Substitutions in a minibinder against bacterial mycothiol acetyltransferase

Target sequence: MAGYTIRLIATHDVAGNQVWIQRAVLRDLPPIARLQRRCFPDGQAYGLVTLLVLYWWPSVEILVARIGERLAGCVVGDVHRSQGRVLNLCVAPEFRRQGIGAALLDAIEQVLPAEQFTLMVEDKNAGAQELYRRFGYLPVSELRHYYGRNRHGILMQKRRSDRTSW

Starting binder sequence: DDEEFYELLKEFLKEMGISEEDGELVVDMLKNGDFGDDFEKEFLEEFKKLIKKFKESDDEEEKEKIKKELEKLLENHIEKLIQ

In silico complex, binder last:
């Protein structure tokens, strides 16, 4: 009983479904790895071995979004040098543009003990950039070829207090 | 021998404070897992080498050094992932 309460971060109503945001448990890692491959076919997916390392790594949080028994999305973050980092965020293709990415982003910012947050996003990923801007992230630099040849990364940053007009 | 590795992995996980139930689950996941890319395969190969060295050691001081090498391997994996 207490374990379920501790893992639950938030609930939302999305398109007539209740969405649960929870800390991942060990049994979630294989489904998360499969979701990662669906979301990142071109080389950004976290595999099972990497997820196992992250699962027990200090300062790492892995959160999942669930609709019933279905895994709808995942977010991974950590704290490094007192900064919260959103390392990886994905939503299953069939659940996109329903607010699940926003719910995951909000939840990871709540659980990471940090006052400043950073993330990297591909320059061509306009949807993710729009989401991050709505959450108060601002671009601070471009890292050319970060994701591969001609696939540039945009480093975005925010302070926890900067999100005041939402 | 993969079965020997899995037994040693369970012992290592227990020493790191991970429950026997979770250790068994990890082994089941690895036996049934699909390791997709060279990044994870390279890590796993180095990890296996260190776990086997740990088993073959008779010296507690050497075992402690191997545990520190394992910690460094894990740290490097995370650092490479984020960079």
């Amino acid at each position: 009983m207490a374990g379920y309460t501790i893992r639950l971060i938030a609930t939302h109503d999305v398109a007539g479904n209740q969405v649960w945001i929870q800390r991942a448990v060990l049994r979630d890692l294989p489904p998360i790895a499969r979701l990662q491959r669906r979301c990142f076919p071109d080389g950004q997916a976290y595999g099972l071995v990497t997820l196992l390392v992250l699962y027990w790594w200090p300062s790492v949080e892995i959160l999942v979004a669930r609709i019933g028994e279905r895994l709808a999305g995942c977010v991974v973050g950590d704290v490094h040098r007192s900064q919260g980092r959103v390392l990886n965020l994905c939503v299953a293709p069939e659940f996109r543009r329903q607010g699940i990415g926003a719910a995951l982003l909000d939840a990871i910012e709540q659980v990471l003990p940090a006052e400043q947050f950073t993330l990297m996003v591909e320059d061509k990923n306009a949807g993710a950039q729009e989401l991050y801007r709505r959450f108060g992230y601002l671009p601070v630099s471009e890292l050319r070829h970060y994701y591969g040849r001609n696939r540039h990364g945009i480093l975005m940053q925010k302070r926890r207090s900067d999100r005041t007009s939402w | 021998d993969d079965e020997e590795f899995y037994e040693l992995l369970k012992e290592f996980l227990k020493e790191m404070g991970i429950s026997e139930e979770d250790g068994e689950l990890v082994v089941d996941m690895l036996k049934n897992g699909d390791f997709g890319d060279d990044f994870e395969k390279e890590f796993l190969e180095e990890f296996k080498k260190l776990i086997k060295k740990f088993k073959e050691s008779d010296d507690e001081e050497e075992k402690e050094k191997i545990k520190k090498e394992l910690e460094k391997l894990l740290e490097n994996h995370i650092e490479k992932l984020i960079q």

All structures and binding outcomes described here are computational predictions, not measurements.

1. The first trial makes the binder substitutions E21Q, L30S and L81Q. Leu30 touches target Leu52, Leu81 lies against target Tyr46, Thr50 and Leu54, and Glu21 has no stable contact. Predicted affinity is much lower than for the starting design. No reliable complex emerges, possibly because polar side chains replace two leucines facing largely nonpolar surface.

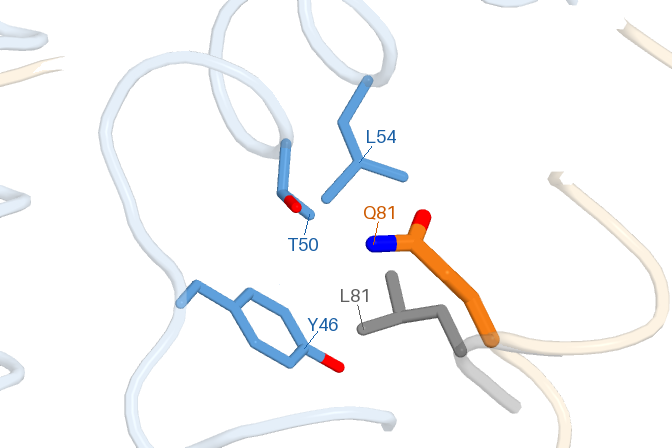
L81Q near target Tyr46, Thr50 and Leu54, overlaid on the earlier pose, with the old side chain gray, the new one orange and target residues blue. Only one of the repeated predictions is pictured each time, with dashes for its possible hydrogen bonds; only those that persist from model to model count as bonds in the text.

2. L30S is next combined with E40N and I82E. Glu40 hydrogen-bonds to the target backbone at Gly47, Val49 and Thr50, while Ile82 contacts target Arg85, Leu87 and Tyr146. The result is a large predicted loss, again without a dependable binding mode. The shared L30S is a suspect, although it is never tested alone.

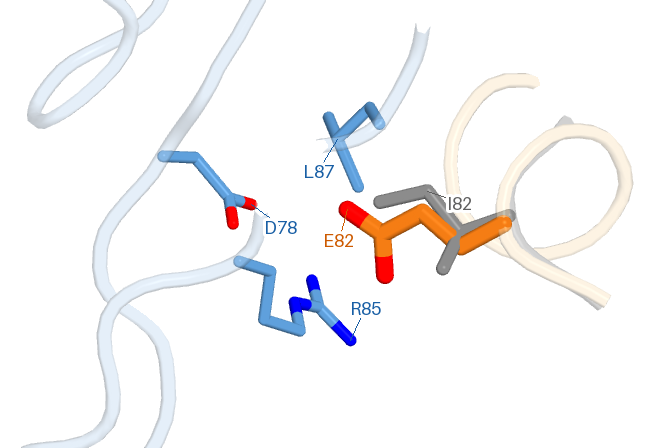
I82E near target Asp78, Arg85 and Leu87, overlaid on the earlier pose.

3. E71A, L74M and I78V alter the binder's fourth helix. Glu71 grazes target Trp57, Leu74 meets Val53 and Trp57, and Ile78 touches both of these and Leu54. Predicted binding is unchanged, and the starting design is retained. Met74 keeps both contacts, whereas Val78 loses target Val53 and binder Leu30 loses Leu52. Modest nonpolar exchanges seem tolerated here.

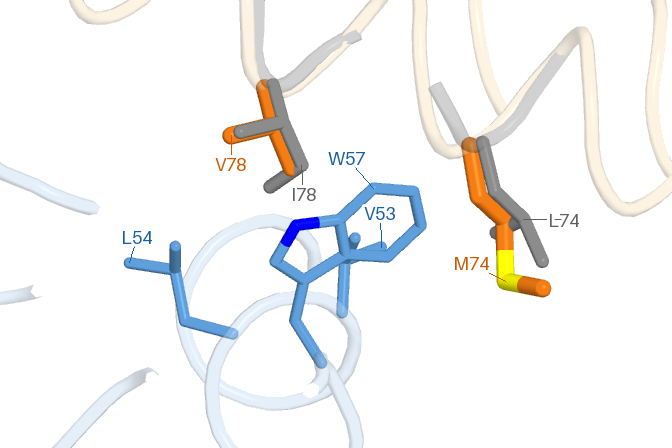
I78V and L74M beside target Val53, Leu54 and Trp57.

4. This trial introduces D22S, G36I and F43S. Asp22 rests against target Leu26, Gly36 lies at the edge of Arg37, and Phe43 covers Val49 and Val53. Predicted affinity decreases. Ser22 and Ile36 make only marginal contacts, and Ser43 makes no stable ones. Binder Asp38 gains hydrogen bonds to target Gly47 and Thr50 as Glu40 loses contacts. Uncovering the two valines is a plausible cost.

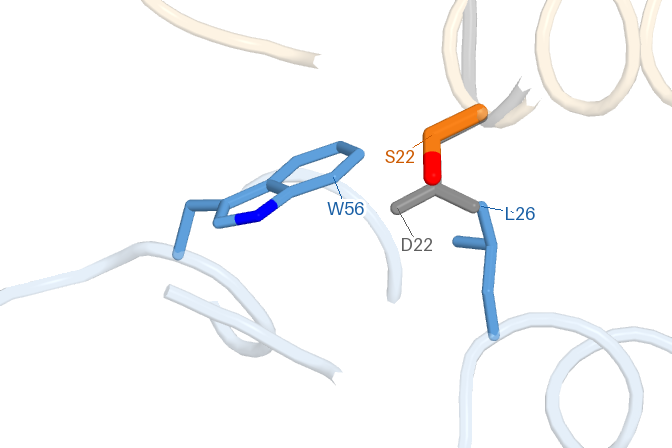
D22S beside target Leu26 and Trp56.

5. V26T accompanies I82P and Q83R at the binder's C-terminus. Val26 touches target Leu26, Leu52 and Trp56, Ile82 contacts Arg85, Leu87 and Tyr146, and Gln83 only brushes Tyr146. Predicted binding is improved, and this variant becomes the best design so far. Thr26 retains only Leu52. Pro82 sits against target Gln44 and Tyr46, with a backbone hydrogen bond to the latter. Arg83 lies along target Arg85 and Leu87 and hydrogen-bonds to Thr118, Tyr146 and Tyr147. This network may outweigh repulsion from Arg85, though no substitution is isolated.

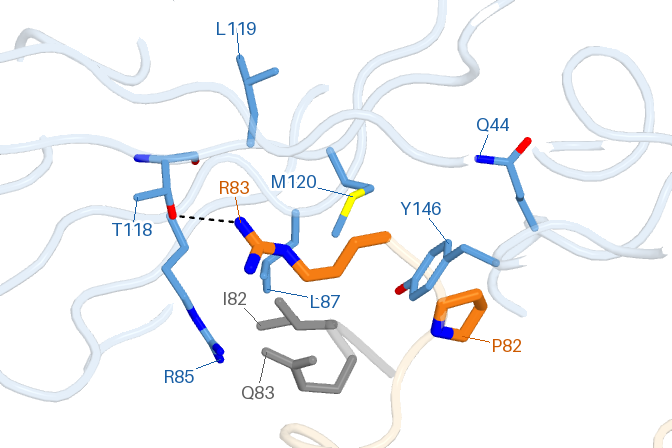
Q83R and I82P among target Gln44, Arg85, Leu87, Thr118 and Tyr146, with the old binder overlaid on the new pose.

6. E71M, I78T and L81R are applied to that design. Glu71 now touches target Trp57, Ile78 contacts Val53, Leu54 and Trp57, and Leu81 contacts Tyr46, Thr50 and Leu54. Predicted affinity decreases sharply. The binder shifts: Met71 keeps Trp57, but Thr78 loses Val53 and Trp57, and Arg81 hydrogen-bonds to the target backbone at Gln44 and Ala45. The new polar contacts apparently cannot replace the nonpolar fit.

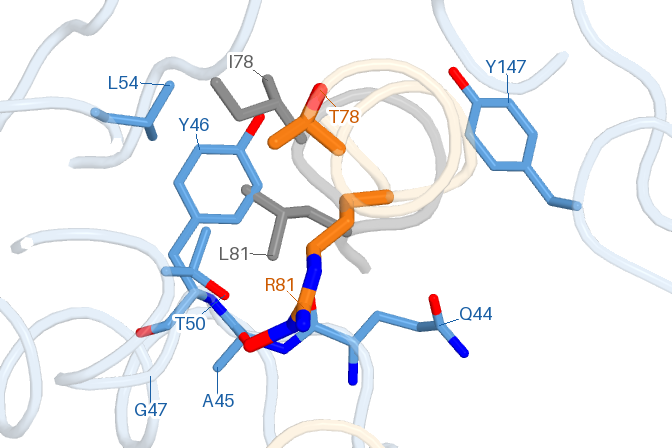
L81R and I78T near target Gln44, Ala45, Tyr46 and Leu54, with the old binder overlaid on the new pose.

7. The substitutions are D22E, E79R and L81A. Asp22 touches target Leu26 and Trp56, Glu79 touches His80, and Leu81 spans Tyr46, Thr50 and Leu54. The combination is predicted to be strongly deleterious. In a shifted pose, Glu22 hydrogen-bonds to target Tyr55, Arg79 meets Tyr146, and Ala81 retains only Tyr46. Alanine is probably too short to fill the leucine's place.

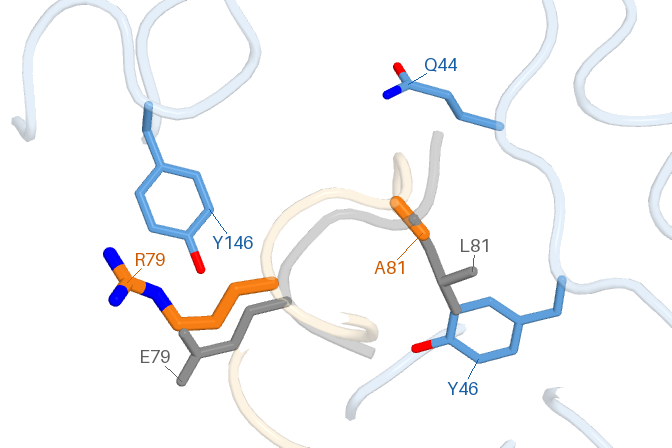
L81A and E79R near target Gln44, Tyr46 and Tyr146, with the old binder overlaid on the new pose.

8. M29K and L30Y are paired with the reversion R83Q. Met29 contacts target Leu26, Pro30 and Leu48, Leu30 contacts Leu52, and Arg83 bonds to Thr118, Tyr146 and Tyr147. Predicted binding is greatly reduced, and the binder cannot be placed reliably. Since the starting design docks with Gln83, the added charge at 29 or bulk at 30 is the likelier cause.

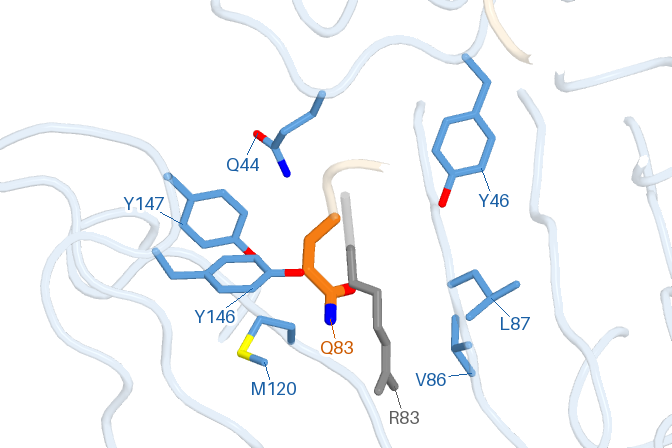
R83Q near target Leu87, Tyr146 and Tyr147, overlaid on the earlier pose.

9. L25D, L74F and E79D replace residues that touch, respectively, target Leu26 and Arg27, Val53 and Trp57, and His80. The set is predicted to be neutral and is not kept. Asp25 forms a salt bridge with target Arg27, perhaps offsetting lost packing. Phe74 preserves both contacts, while Asp79 only skims His80 and Arg85.

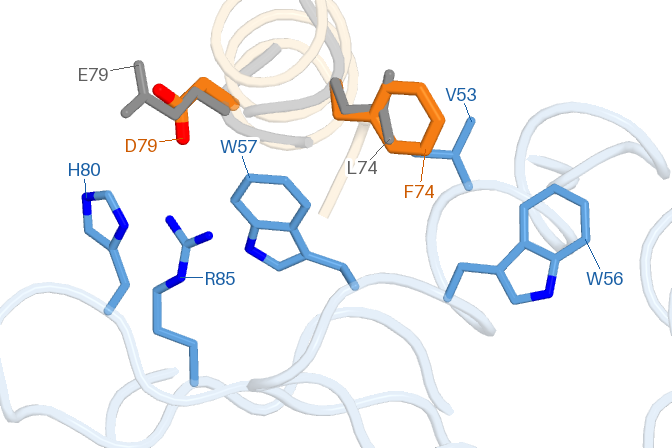
L74F and E79D beside target Val53, Trp57, His80 and Arg85.

10. F35Y, E40F and L81Y each install an aromatic residue. Phe35 touches target Val49, Glu40 hydrogen-bonds to Gly47 and Thr50, and Leu81 meets Tyr46, Thr50 and Leu54. A large predicted loss follows. Tyr35 and Phe40 contact only Val49. Tyr81 hydrogen-bonds to target Thr50 but loses Leu54, and binder Pro82 loses its bond to Tyr46. The ring at 81 may fit poorly and displace the tail.

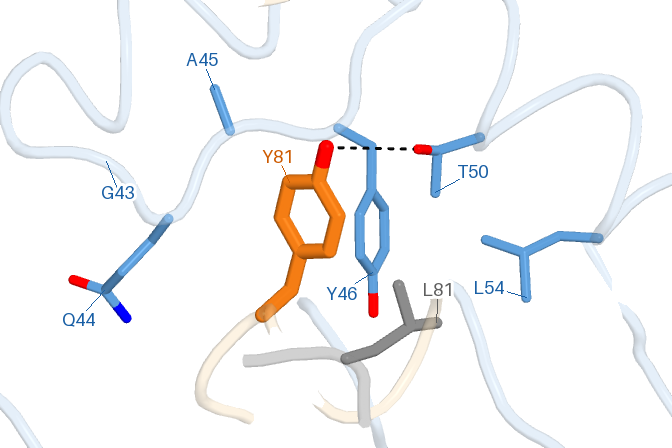
L81Y beside target Ala45, Tyr46, Thr50 and Leu54.

11. This trial combines F43Y, E71V and P82D. Phe43 covers target Val49 and Val53, Glu71 touches Trp57, and Pro82 rests against Gln44 and Tyr46. Predicted affinity is far lower. Tyr43 has no persistent contact, Val71 scarcely reaches Trp57, and Asp82 keeps only the backbone bond to Tyr46. Packing is lost at all three sites, and any of them could contribute.

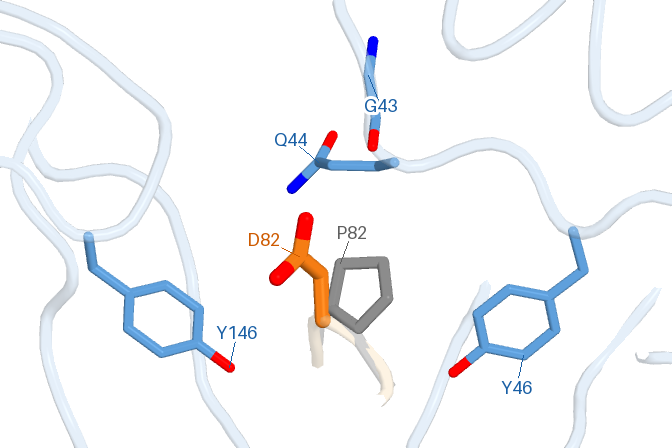
P82D near target Gln44, Tyr46 and Tyr146.

12. M29H, P82Y and R83V come next. Met29 touches target Leu26, Pro30 and Leu48, Pro82 touches Gln44 and Tyr46, and Arg83 bonds to Thr118, Tyr146 and Tyr147. Predicted binding is substantially reduced. The pose moves, and His29 retains only Pro30. The tail residues roughly exchange places, with Tyr82 near target Leu87 and Thr118, and Val83 against Phe40, Gln44 and Tyr46. These contacts seem insufficient to offset the losses at 29 and 83.

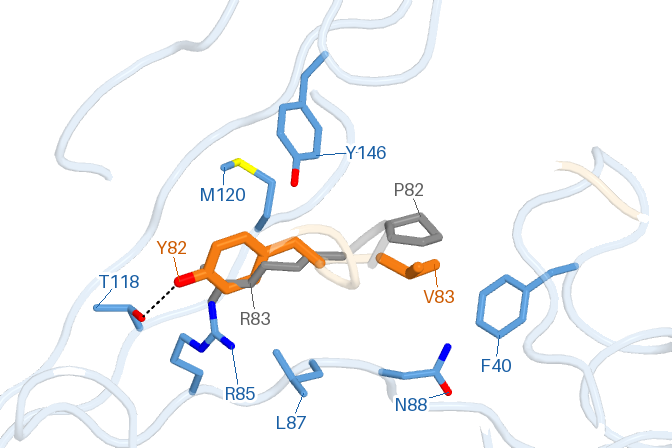
R83V and P82Y among target Phe40, Arg85, Leu87, Thr118 and Tyr146.

13. L25I, I78M and P82L are all nonpolar exchanges. Leu25 contacts target Leu26 and Arg27, Ile78 contacts Val53, Leu54 and Trp57, and Pro82 contacts Gln44 and Tyr46. Predicted affinity decreases greatly. Ile25 and Met78 keep the same partners, while Leu82 moves to target Leu87 and Tyr146. Proline's rigidity may help position the tail, but the contacts do not explain so large a loss.

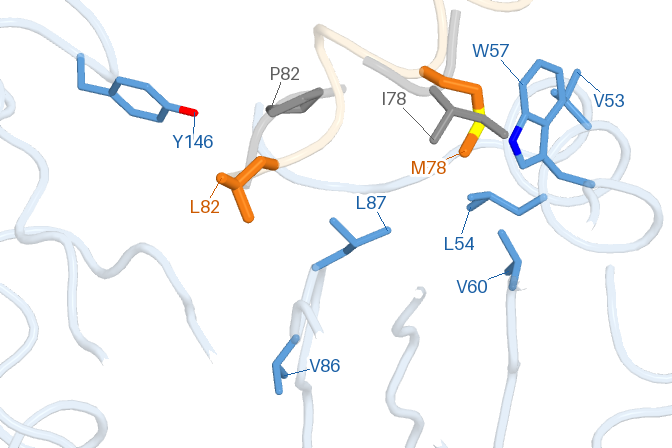
I78M and P82L near target Val53, Leu54, Trp57, Leu87 and Tyr146.

14. F35L and G36D in a binder loop are joined by L74Q. Phe35 touches target Val49, Gly36 has no stable contact, and Leu74 meets Val53 and Trp57. Predicted affinity is higher, making this the best design so far. Leu35 only grazes Val49, Asp36 makes no lasting contact, and Gln74 keeps both partners. These contacts offer no clear explanation for the gain.

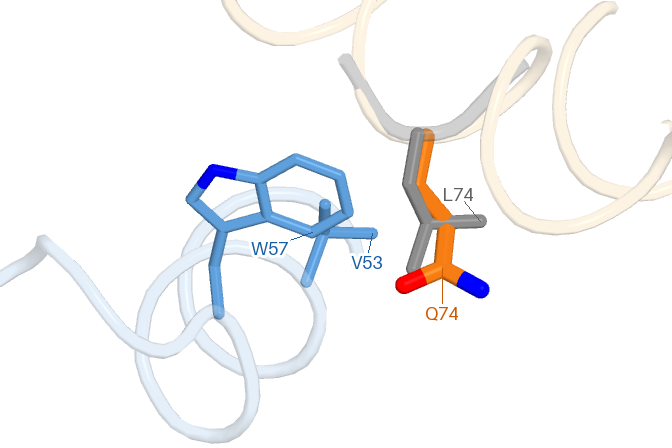
L74Q beside target Val53 and Trp57.

15. E40V, Q74F and E79Q are made on this new background. Glu40 hydrogen-bonds to target Gly47 and Thr50, Gln74 touches Val53 and Trp57, and Glu79 now bonds to His80 and forms a salt bridge with Arg85. Predicted binding is unchanged, and the substitutions are dropped. Val40 touches only Val49, Phe74 keeps both partners, and Gln79 retains the His80 bond. The lost polar interactions appear dispensable in this combination, perhaps because water competes for them.

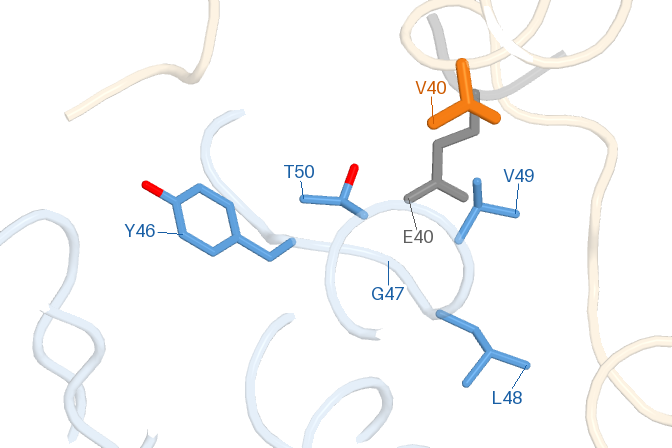
E40V beside target Gly47, Val49 and Thr50.

16. The substitutions are M29F, E75V and E79P. Met29 contacts target Leu26, Arg27, Pro30 and Leu48, Glu75 touches Trp57, and Glu79 engages His80 and Arg85. The result is a large predicted loss. Phe29 misses Leu48, Val75 keeps Trp57, and Pro79 loses both partners. Binder Ile78 and Leu81 also lose contacts, suggesting that proline, which lacks a backbone NH, distorts the end of the helix.

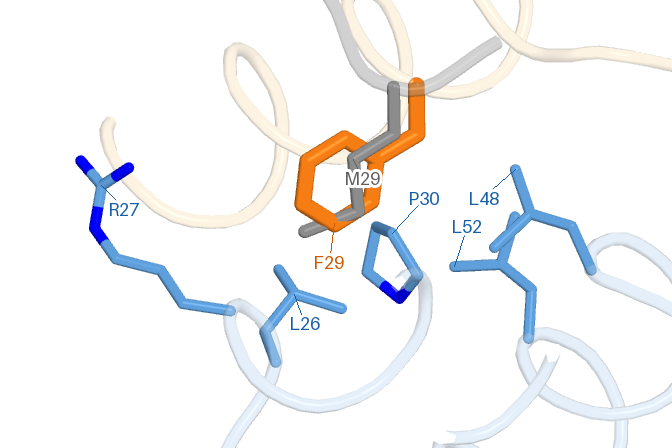
M29F beside target Leu26, Arg27, Pro30 and Leu48.

The best design overall comes from trial 14 and carries V26T, F35L, G36D, L74Q, I82P and Q83R. It has a confidently modelled interface and higher predicted affinity than the starting design.

Final binder sequence: DDEEFYELLKEFLKEMGISEEDGELTVDMLKNGDLDDDFEKEFLEEFKKLIKKFKESDDEEEKEKIKKELEKLQENHIEKLPR

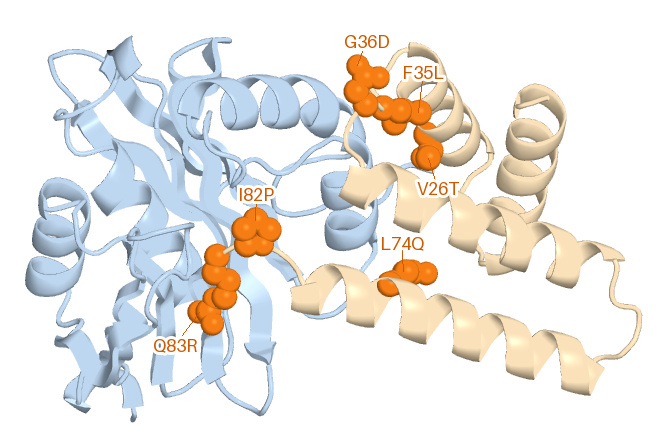
The final complex, with the target pale blue, the binder pale orange and side chains that differ from the start as orange spheres.

Although every trial changes several residues, the predictions consistently favor closely fitting nonpolar side chains against the target's helical surface. These are binder Met29 against Leu26, Pro30 and Leu48, Leu30 against Leu52, Phe43 against Val49 and Val53, and Leu81 against Tyr46, Thr50 and Leu54. Binder position 78 favors isoleucine or valine beside target Leu54 and Trp57. At the tail, the predictions favor Pro82 against target Gln44 and Tyr46, together with Arg83 reaching Thr118, Tyr146 and Tyr147.

There is more freedom at binder position 74, which accepts leucine, methionine, phenylalanine or glutamine. In the combinations tried, 25 also accepts aspartate, 40 valine, and 79 aspartate or glutamine. The predictions disfavor polar, charged, much smaller or bulkier replacements at the main nonpolar positions, even where they add hydrogen bonds, as well as proline within the last helix.